# Antibody contacts with a Gordonia deaminase

The target was 2-iminobutanoate/2-iminopropanoate deaminase from Gordonia.

Target sequence: MSRVRLNGSAALHDGGFAYSATVAPGPLLFTAGISPLDADGVVEAPGDVVAQTRKCLQNLSVVLAEQGASMADIAKLTIYVAERLQVDLSVAWDAVVAEFGSEIPPAMMLGVTVLPYDEQVVEIEAIAAPGRG

Starting antibody Fv, numbered sequentially along each chain: VH: DVQLQESGPSLVKPSQTLSLTCSVTGDSITSEYWSWIRKFPGNRLEYMGYVNPRGYTYYNPSLKSRISITRDTSKNQYYLDLNSVTTEDTATYYCANYTRGYWGQGTLVTVSA VL: DIVLTQSPATLSVTPGNSVSLSCRASQSIKAALHWYQQKSHESPRLLIKYAFRLESGIPSRFRGRGRGTRFRLSINSVETEDFGMYFCQQGRDVLPTFGGGTKLEIK

Folding the sequences together gives this model.
């Protein structure tokens, strides 16, 4: 079974994501900030939060798989969006819901001023717990 | 309440540009994502593209050489241009809100000589 | 591209009876499946997002379920206002794709 147990809250409003994750003993996998780069290192879909969030999640899946992990092993997810409107956060969140369904790990989404690549508007990092507990 | 209304010609000749307007009321086009979708005879739906709050666009790859989505924020309108149409572009065209699932009534555009 | 196949193409039902509509994806879309209703001469209406989340104002007789590649929309005790076309749409990819539709008609 997974080392990651997702927990809701009995007291708080159901936000559609786990409020916490408990991880059984074992190694942790920390990723870098995952950018929406294509195979040539170019930012995909310049300025497009919808497409870039999906690309970041896709790239994250590759990074995890190279270390024997999957998206189901994620214990903590952080999404950075370089935009100013709540609707841009909402469309980024839609991509997260599309990826995880009802099994969304603890997640934090932040609006930020700027990200490192030209026309980059999304970046994602994760902490995962691969293996069995 | 958000309302969307398509307008434009109902008949377009092959090789011309199909141009449609979506008028939006009850919301600002600069604070949401706005789409174009079409329904062919036989009920097949095809997503065409969207424009985001900053004016960036996403286009269906099958259309990207022919499609343009633009907007006029002072009129609260956004537009579809589809170049070099053929009879296969005959469809009912809808404007829609990307995130909330509000669609206009649709406008039938027939492409014929 | 993700292909959605809806069945049956047409479903005839007497008001008061219950029905179930099917949508199958060519690959897993997890829960990223949405359902629309379009009545004759009306705009499409979003009923359900993410397989099971009822949109505001949609009657509780509508229910969605499924995950992965197989999804169903159920309507308990069909009312006369429910007749029309039903489409599924995937939201897994940036490019949404739609099923071919199921026509729900009076028996």
């Amino acid at each position: 079974m997974s080392r990651v147990r997702l927990n809701g809250s009995a007291a708080l409003h159901d936000g559609g994501f786990a409020y916490s994750a408990t991880v059984a003993p074992g190694p942790l996998l920390f990723t870098a900030g995952i950018s929406p780069l294509d195979a040539d290192g170019v930012v995909e879909a310049p300025g497009d939060v919808v497409a870039q969030t999906r690309k970041c999640l896709q790239n994250l899946s590759v990074v995890l798989a190279e270390q024997g992990a999957s998206m189901a092993d994620i214990a903590k997810l952080t999404i950075y969006v370089a935009e100013r409107l709540q609707v841009d956060l909402s469309v980024a969140w839609d991509a997260v819901v599309a990826e995880f369904g009802s099994e969304i790990p603890p997640a934090m989404m932040l609006g930020v001023t700027v990200l490192p690549y030209d026309e980059q508007v999304v970046e994602i990092e994760a902490i995962a717990a691969p293996g069995r507990g | 309440d958000v309302q969307l209304q398509e307008s434009g010609p109902s008949l377009v000749k092959p090789s011309q540009t199909l141009s449609l307007t979506c008028s939006v009321t009850g919301d600002s086009i600069t604070s949401e994502y706005w789409s174009w979708i079409r329904k062919f005879p036989g009920n097949r739906l095809e997503y065409m593209g969207y424009v985001n709050p900053r004016g960036y666009t996403y286009y269906n790859p099958s259309l990207k050489s022919r499609i343009s989505i633009t907007r006029d924020t002072s009129k609260n309108q956004y537009y579809l241009d589809l170049n070099s149409v053929t009879t296969e572009d005959t469809a009912t065209y809808y404007c829609a809100n990307y995130t909330r699932g509000y669609w206009g009534q649709g406008t039938l555009v027939t492409v014929s000589a | 591209d993700i292909v959605l196949t809806q069945s049956p193409a047409t479903l005839s039902v007497t008001p008061g009876n219950s029905v179930s509509l099917s949508c199958r994806a060519s690959q897993s879309i997890k829960a990223a499946l949405h359902w629309y209703q379009q009545k004759s001469h009306e705009s499409p209406r979003l009923l359900i997002k993410y397989a099971f989340r009822l949109e505001s104002g949609i009657p509780s007789r509508f229910r969605g379920r499924g995950r992965g590649t197989r999804f169903r929309l159920s309507i308990n005790s069909v009312e006369t206002e429910d007749f029309g076309m039903y489409f599924c749409q995937q939201g897994r990819d940036v490019l949404p794709t739609f099923g071919g539709g199921t026509k729900l008609e009076i028996k």

Every structure and binding effect described here was computed, not measured.

## Heavy CDR3 and the light-chain loops

The first candidate, heavy Tyr98Asp + light Lys49Leu + light Arg53Ile, was predicted to bind far worse than its parent, the starting design. Heavy Tyr98 had rested against target Val50 and Val91, while both light residues had only grazed the target. Putting a carboxylate beside those valines was plausibly costly, but the candidate could not be placed reliably, so the cause remained uncertain.

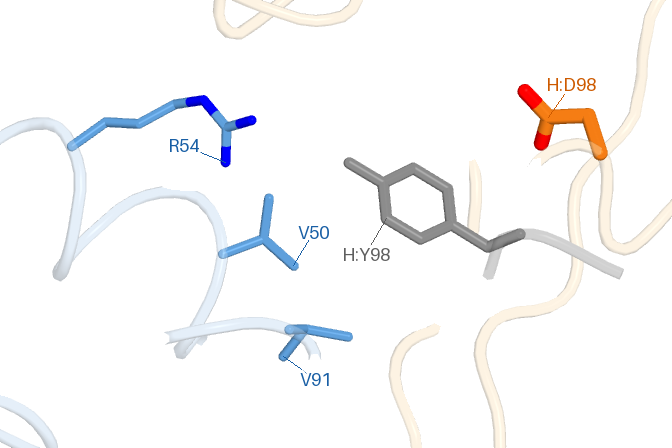
Heavy Tyr98Asp laid onto the parent's pose, with the old side chain gray, the new one orange and target Val50, Arg54 and Val91 blue. These views use one predicted model apiece and draw its polar contacts as dashes; the description keeps to bonds found in a majority of the models.

With heavy Glu32Tyr + light Ile29Leu + light Arg92Tyr, modelled engagement was severely impaired. Light 92 kept its backbone hydrogen bond to target Arg54 but lost a salt bridge to target Glu99 and a hydrogen bond to the backbone of target Ala98. The other two positions stayed peripheral, and no single mutation could be blamed.

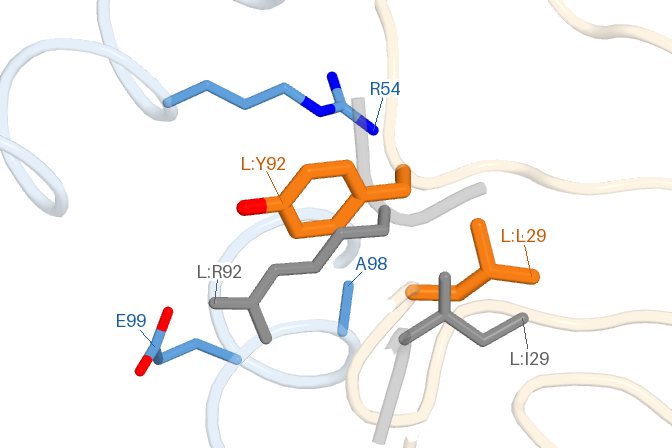
Light Arg92Tyr and light Ile29Leu with target Arg54, Ala98 and Glu99.

Predicted affinity for heavy Tyr33Phe + light Tyr50His + light Arg92Met was essentially unaltered, and the parent was kept. Heavy Phe33 still covered target Val50, Val87 and Val91, though it lacked the hydroxyl that had bonded to target Asp88. Light His50 held the backbone of target Asp94 but no longer bonded to its side chain, and light Met92 gave up the bridge to target Glu99. Retained nonpolar packing may have cushioned these polar losses.

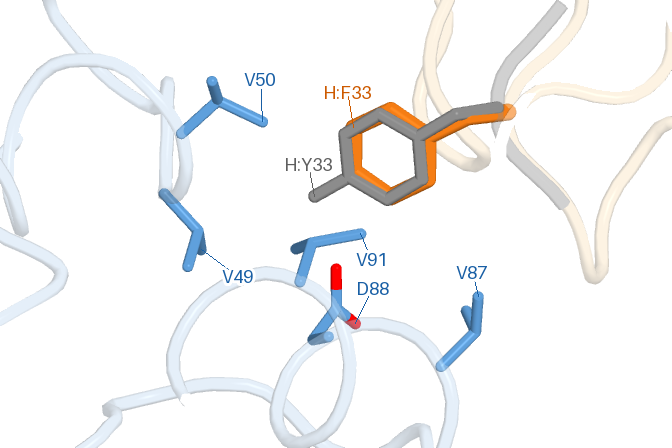
Heavy Tyr33Phe with target Val50, Val87, Asp88 and Val91.

Per the model, binding moved upward after light Ala32Gly, and this candidate became the parent. The alanine methyl had pressed against target Ala98, which glycine hardly reached. Elsewhere, heavy Asn52 and Tyr56 lost hydrogen bonds, so the contacts offered no obvious explanation. Removing the methyl perhaps let the light loop settle more comfortably against the target helix.

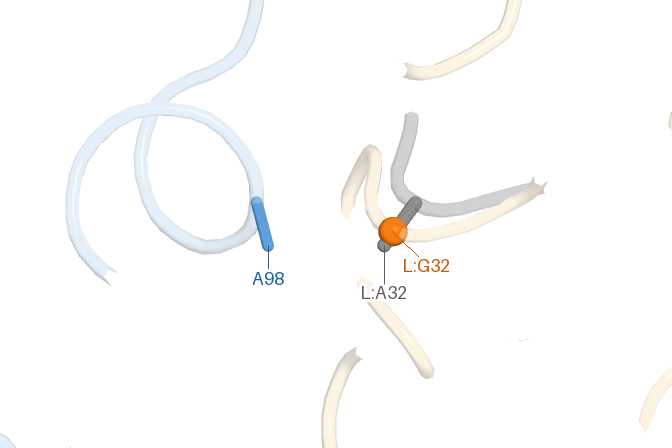
Light Ala32Gly beside target Ala98.

When heavy Gly101Tyr + light Arg53Gln + light Val94Ile was made, the antibody was expected to bind far worse. In the parent, light Val94 had lain against target Ala51, light Arg53 had skimmed the surface, and heavy Gly101 had made no lasting contact. The candidate yielded no dependable pose, so crowding by the larger side chains was only a conjecture.

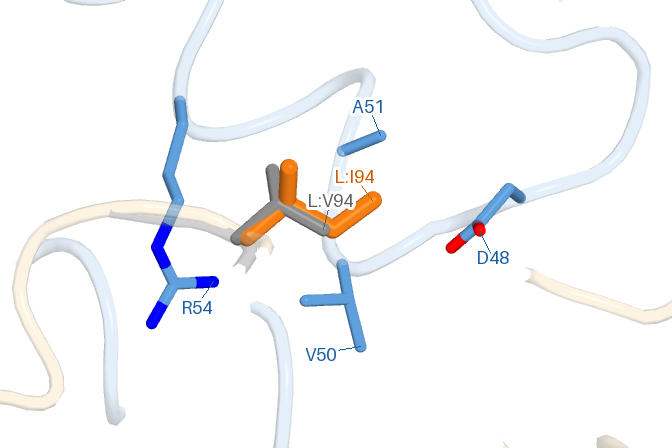
Light Val94Ile with target Asp48, Val50, Ala51 and Arg54.

## Heavy CDR2 and light CDR3

On taking heavy Tyr56Arg, the antibody roughly preserved its predicted engagement, and the parent stayed. Tyrosine had leaned on target Asp48; arginine instead bonded to the backbone of target Pro46 and formed a salt bridge with target Glu119. A positive charge suited this acidic edge, but apparently no better than the ring.

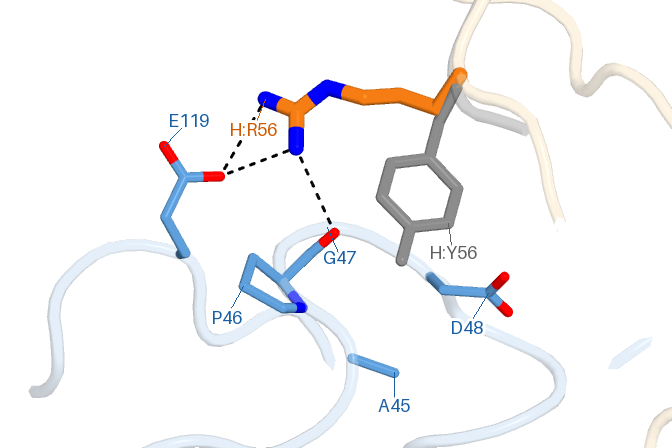
Heavy Tyr56Arg with target Pro46, Gly47, Asp48 and Glu119.

Computed affinity improved with light Arg92Tyr alone, which was carried forward alongside light Gly32. The backbone bond to target Arg54 persisted, while the salt bridge to target Glu99 gave way to ring contact with target Ala98. Covering that small nonpolar side chain may have been worth more than an exposed ion pair. The same mutation's earlier poor showing therefore probably reflected its companion mutations or the alanine then at light 32.

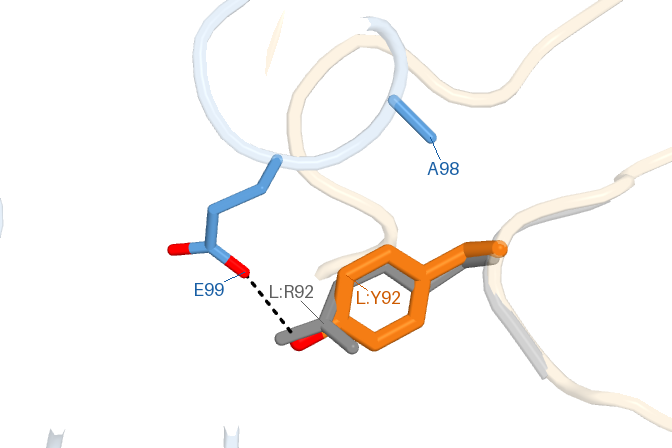
Light Arg92Tyr beside target Ala98 and Glu99.

Modelled binding moved neither clearly up nor down after heavy Thr30Leu + heavy Arg54Tyr + heavy Tyr56Phe, and the set was not retained. Heavy 54 traded its salt bridge with target Glu83 for a broader footprint over target Glu83, Leu85 and Asp88, with hydrogen bonds to Asp88 and the target's Arg84 backbone. Heavy Phe56 met target Asp48, and heavy 30 remained marginal. The added contact brought no evident net benefit.

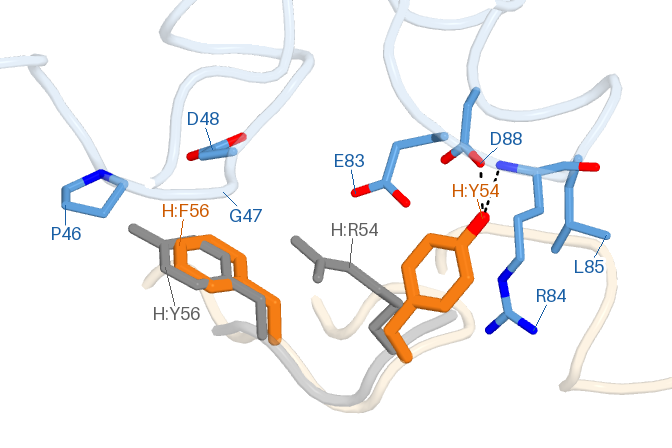
Heavy Arg54Tyr and heavy Tyr56Phe with target Asp48, Glu83, Arg84, Leu85 and Asp88.

The heavy Tyr50Ser candidate was predicted to bind far worse. Tyrosine had hydrogen-bonded to target Asp48 while its ring covered target Val50, and the short serine sustained neither contact. Heavy Tyr33 also lost target Val50, and heavy Tyr98 lost both that valine and target Val91. This suggested that the three tyrosines worked as a mutually supporting cluster.

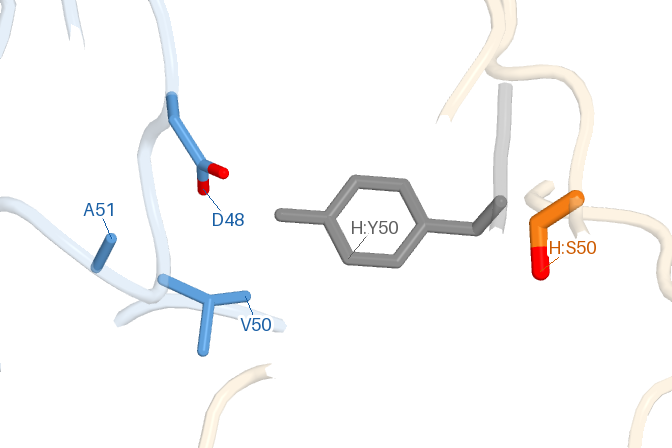
Heavy Tyr50Ser with target Asp48, Val50 and Ala51.

With light Gly91Ser, engagement was expected to be largely preserved, and the parent did not change. This position bonded to target Arg54 through its backbone, which serine could do just as glycine had. A new hydrogen bond from light Arg53 to the backbone of target Gly101 made no clear difference.

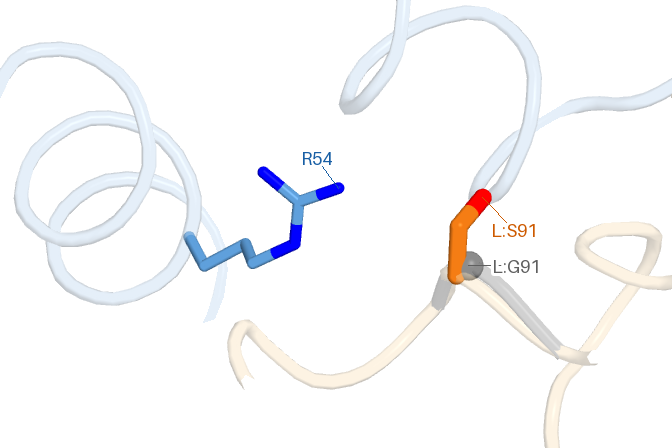
Light Gly91Ser beside target Arg54.

## Light CDR1 and the helix around target Ala98

Predicted affinity for heavy Ser31Val + light Gly32Ser + light Tyr92Met was badly compromised. Heavy Val31 settled against target Leu85, and light Ser32 and Met92 both touched target Ala98. However, light Ala31 lost its backbone-to-backbone hydrogen bond with that alanine, and light Tyr50 lost its packing against target Asp94 and Ala98. A side chain at light 32 may have held the loop off the helix, although this candidate did not isolate that effect.

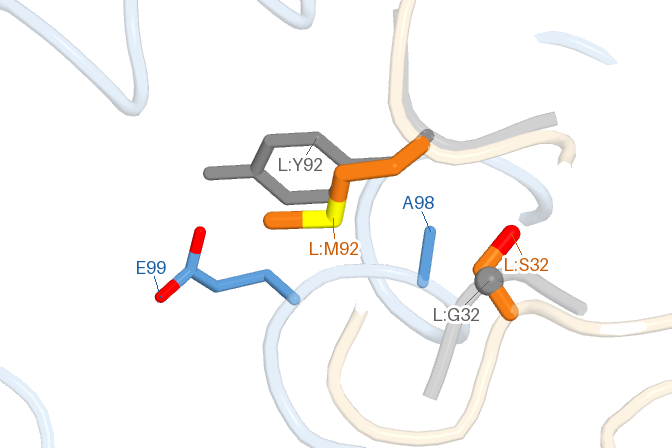
Light Tyr92Met and light Gly32Ser with target Ala98 and Glu99.

In the model, binding rose after heavy Gly101Pro + light Ala31Tyr + light Gly91Ser, and all three passed into the parent. Light Tyr31 kept the backbone bond with target Ala98 and spread its ring across target Ala98, Phe100 and Gly101 at the helix end. Light Ser91 still bonded to target Arg54, while heavy Pro101 had no persistent target contact. The new ring was a plausible source of the gain, as Ser91 alone had been neutral, but an effect of proline on loop shape could not be excluded.

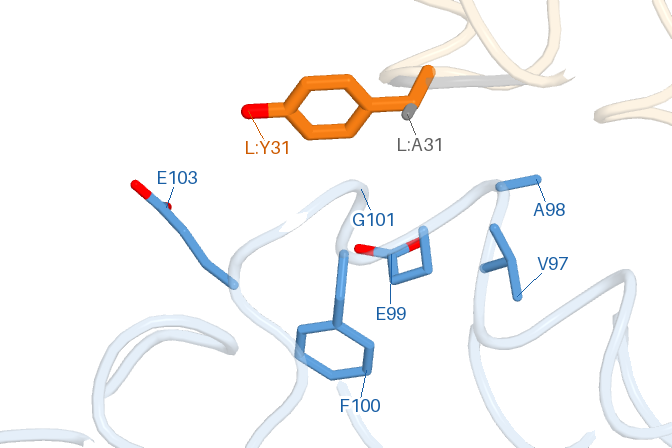
Light Ala31Tyr with target Val97, Ala98, Glu99, Phe100 and Gly101.

Once light Gly32Ile was made, the antibody was computed to bind far worse. Isoleucine itself contacted target Ala98, but neighbouring light Tyr31 lost its backbone bond and its packing against target Ala98 and Phe100. The branched side chain seemed to act as a wedge, consistent with the results for alanine and serine here.

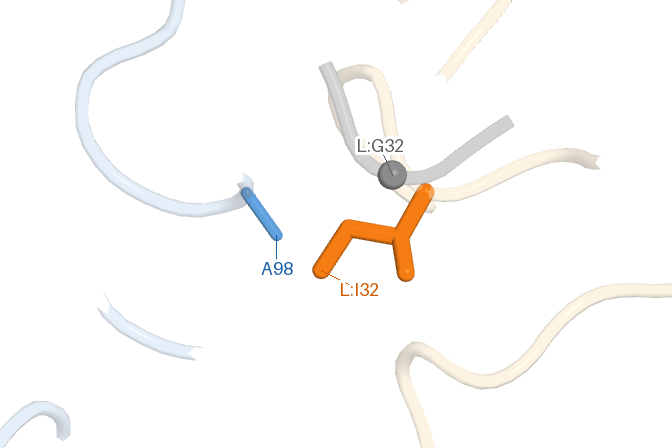
Light Gly32Ile beside target Ala98.

## The heavy-chain loops around target Leu85 and Val87

Heavy Pro53Ala left predicted engagement about the same and was not carried forward. Proline had sat against target Leu85, whereas alanine only brushed target Leu85 and Val87. That small hydrophobic contact appeared dispensable.

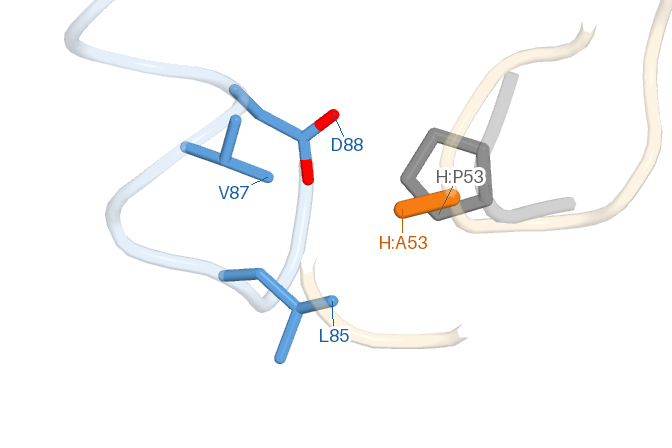
Heavy Pro53Ala with target Leu85, Val87 and Asp88.

Modelled affinity for heavy Tyr33His + heavy Tyr56Arg + light Val94Asn was strongly compromised. Heavy His33 kept target Val91 but lost target Val50, Val87 and the bond to Asp88, and heavy Tyr98 slipped off target Val91. Heavy Arg56 paired with target Glu119, and light Asn94 added a bond to target Arg54. Since heavy Arg56 and Phe33 had each been tolerated in earlier candidates, the smaller, more polar histidine was a reasonable suspect, though light Asn94 may have shared responsibility.

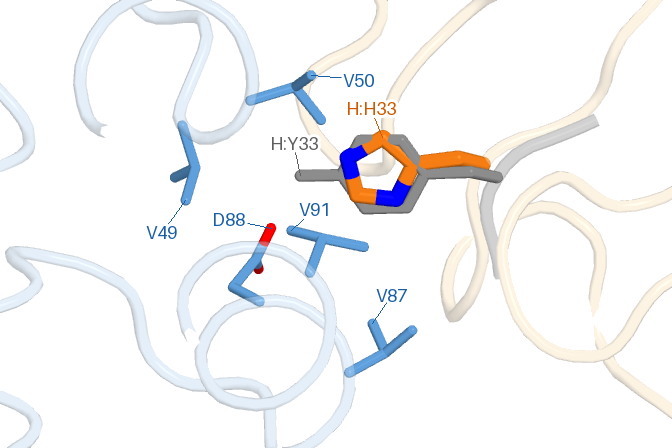
Heavy Tyr33His with target Val50, Val87, Asp88 and Val91.

## The whole interface

The best design carried heavy Gly101Pro + light Ala31Tyr + light Ala32Gly + light Gly91Ser + light Arg92Tyr. It was predicted to bind far better than the starting antibody, with a confidently modelled interface.

Final sequence: VH: DVQLQESGPSLVKPSQTLSLTCSVTGDSITSEYWSWIRKFPGNRLEYMGYVNPRGYTYYNPSLKSRISITRDTSKNQYYLDLNSVTTEDTATYYCANYTRPYWGQGTLVTVSA VL: DIVLTQSPATLSVTPGNSVSLSCRASQSIKYGLHWYQQKSHESPRLLIKYAFRLESGIPSRFRGRGRGTRFRLSINSVETEDFGMYFCQQSYDVLPTFGGGTKLEIK

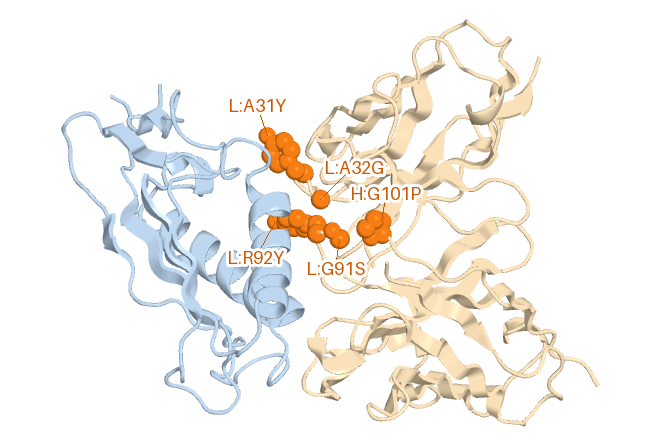
The whole final complex, with the target pale blue, the antibody pale orange and the side chains that differ from the start as orange spheres.

On the heavy chain, the predictions favored large aromatic side chains at 33, 50 and 98 over the patch formed by target Val50, Val87 and Val91. The evidence was cleanest for heavy Tyr50, which also bonded to target Asp48. Heavy 53, 54 and 56 were more permissive, with the latter two accepting either arginine or an aromatic ring.

On the light chain, the predictions favored a close approach to target Ala98, with glycine at 32, tyrosine at 92 and, less certainly, tyrosine at 31. Backbone hydrogen bonds accompanied this arrangement, from light 31 to target Ala98 and from light 91 and 92 to target Arg54. The changes to avoid, according to the model, were small or polar replacements in the heavy aromatic cluster and added bulk at light 32, even when that bulk made a contact of its own.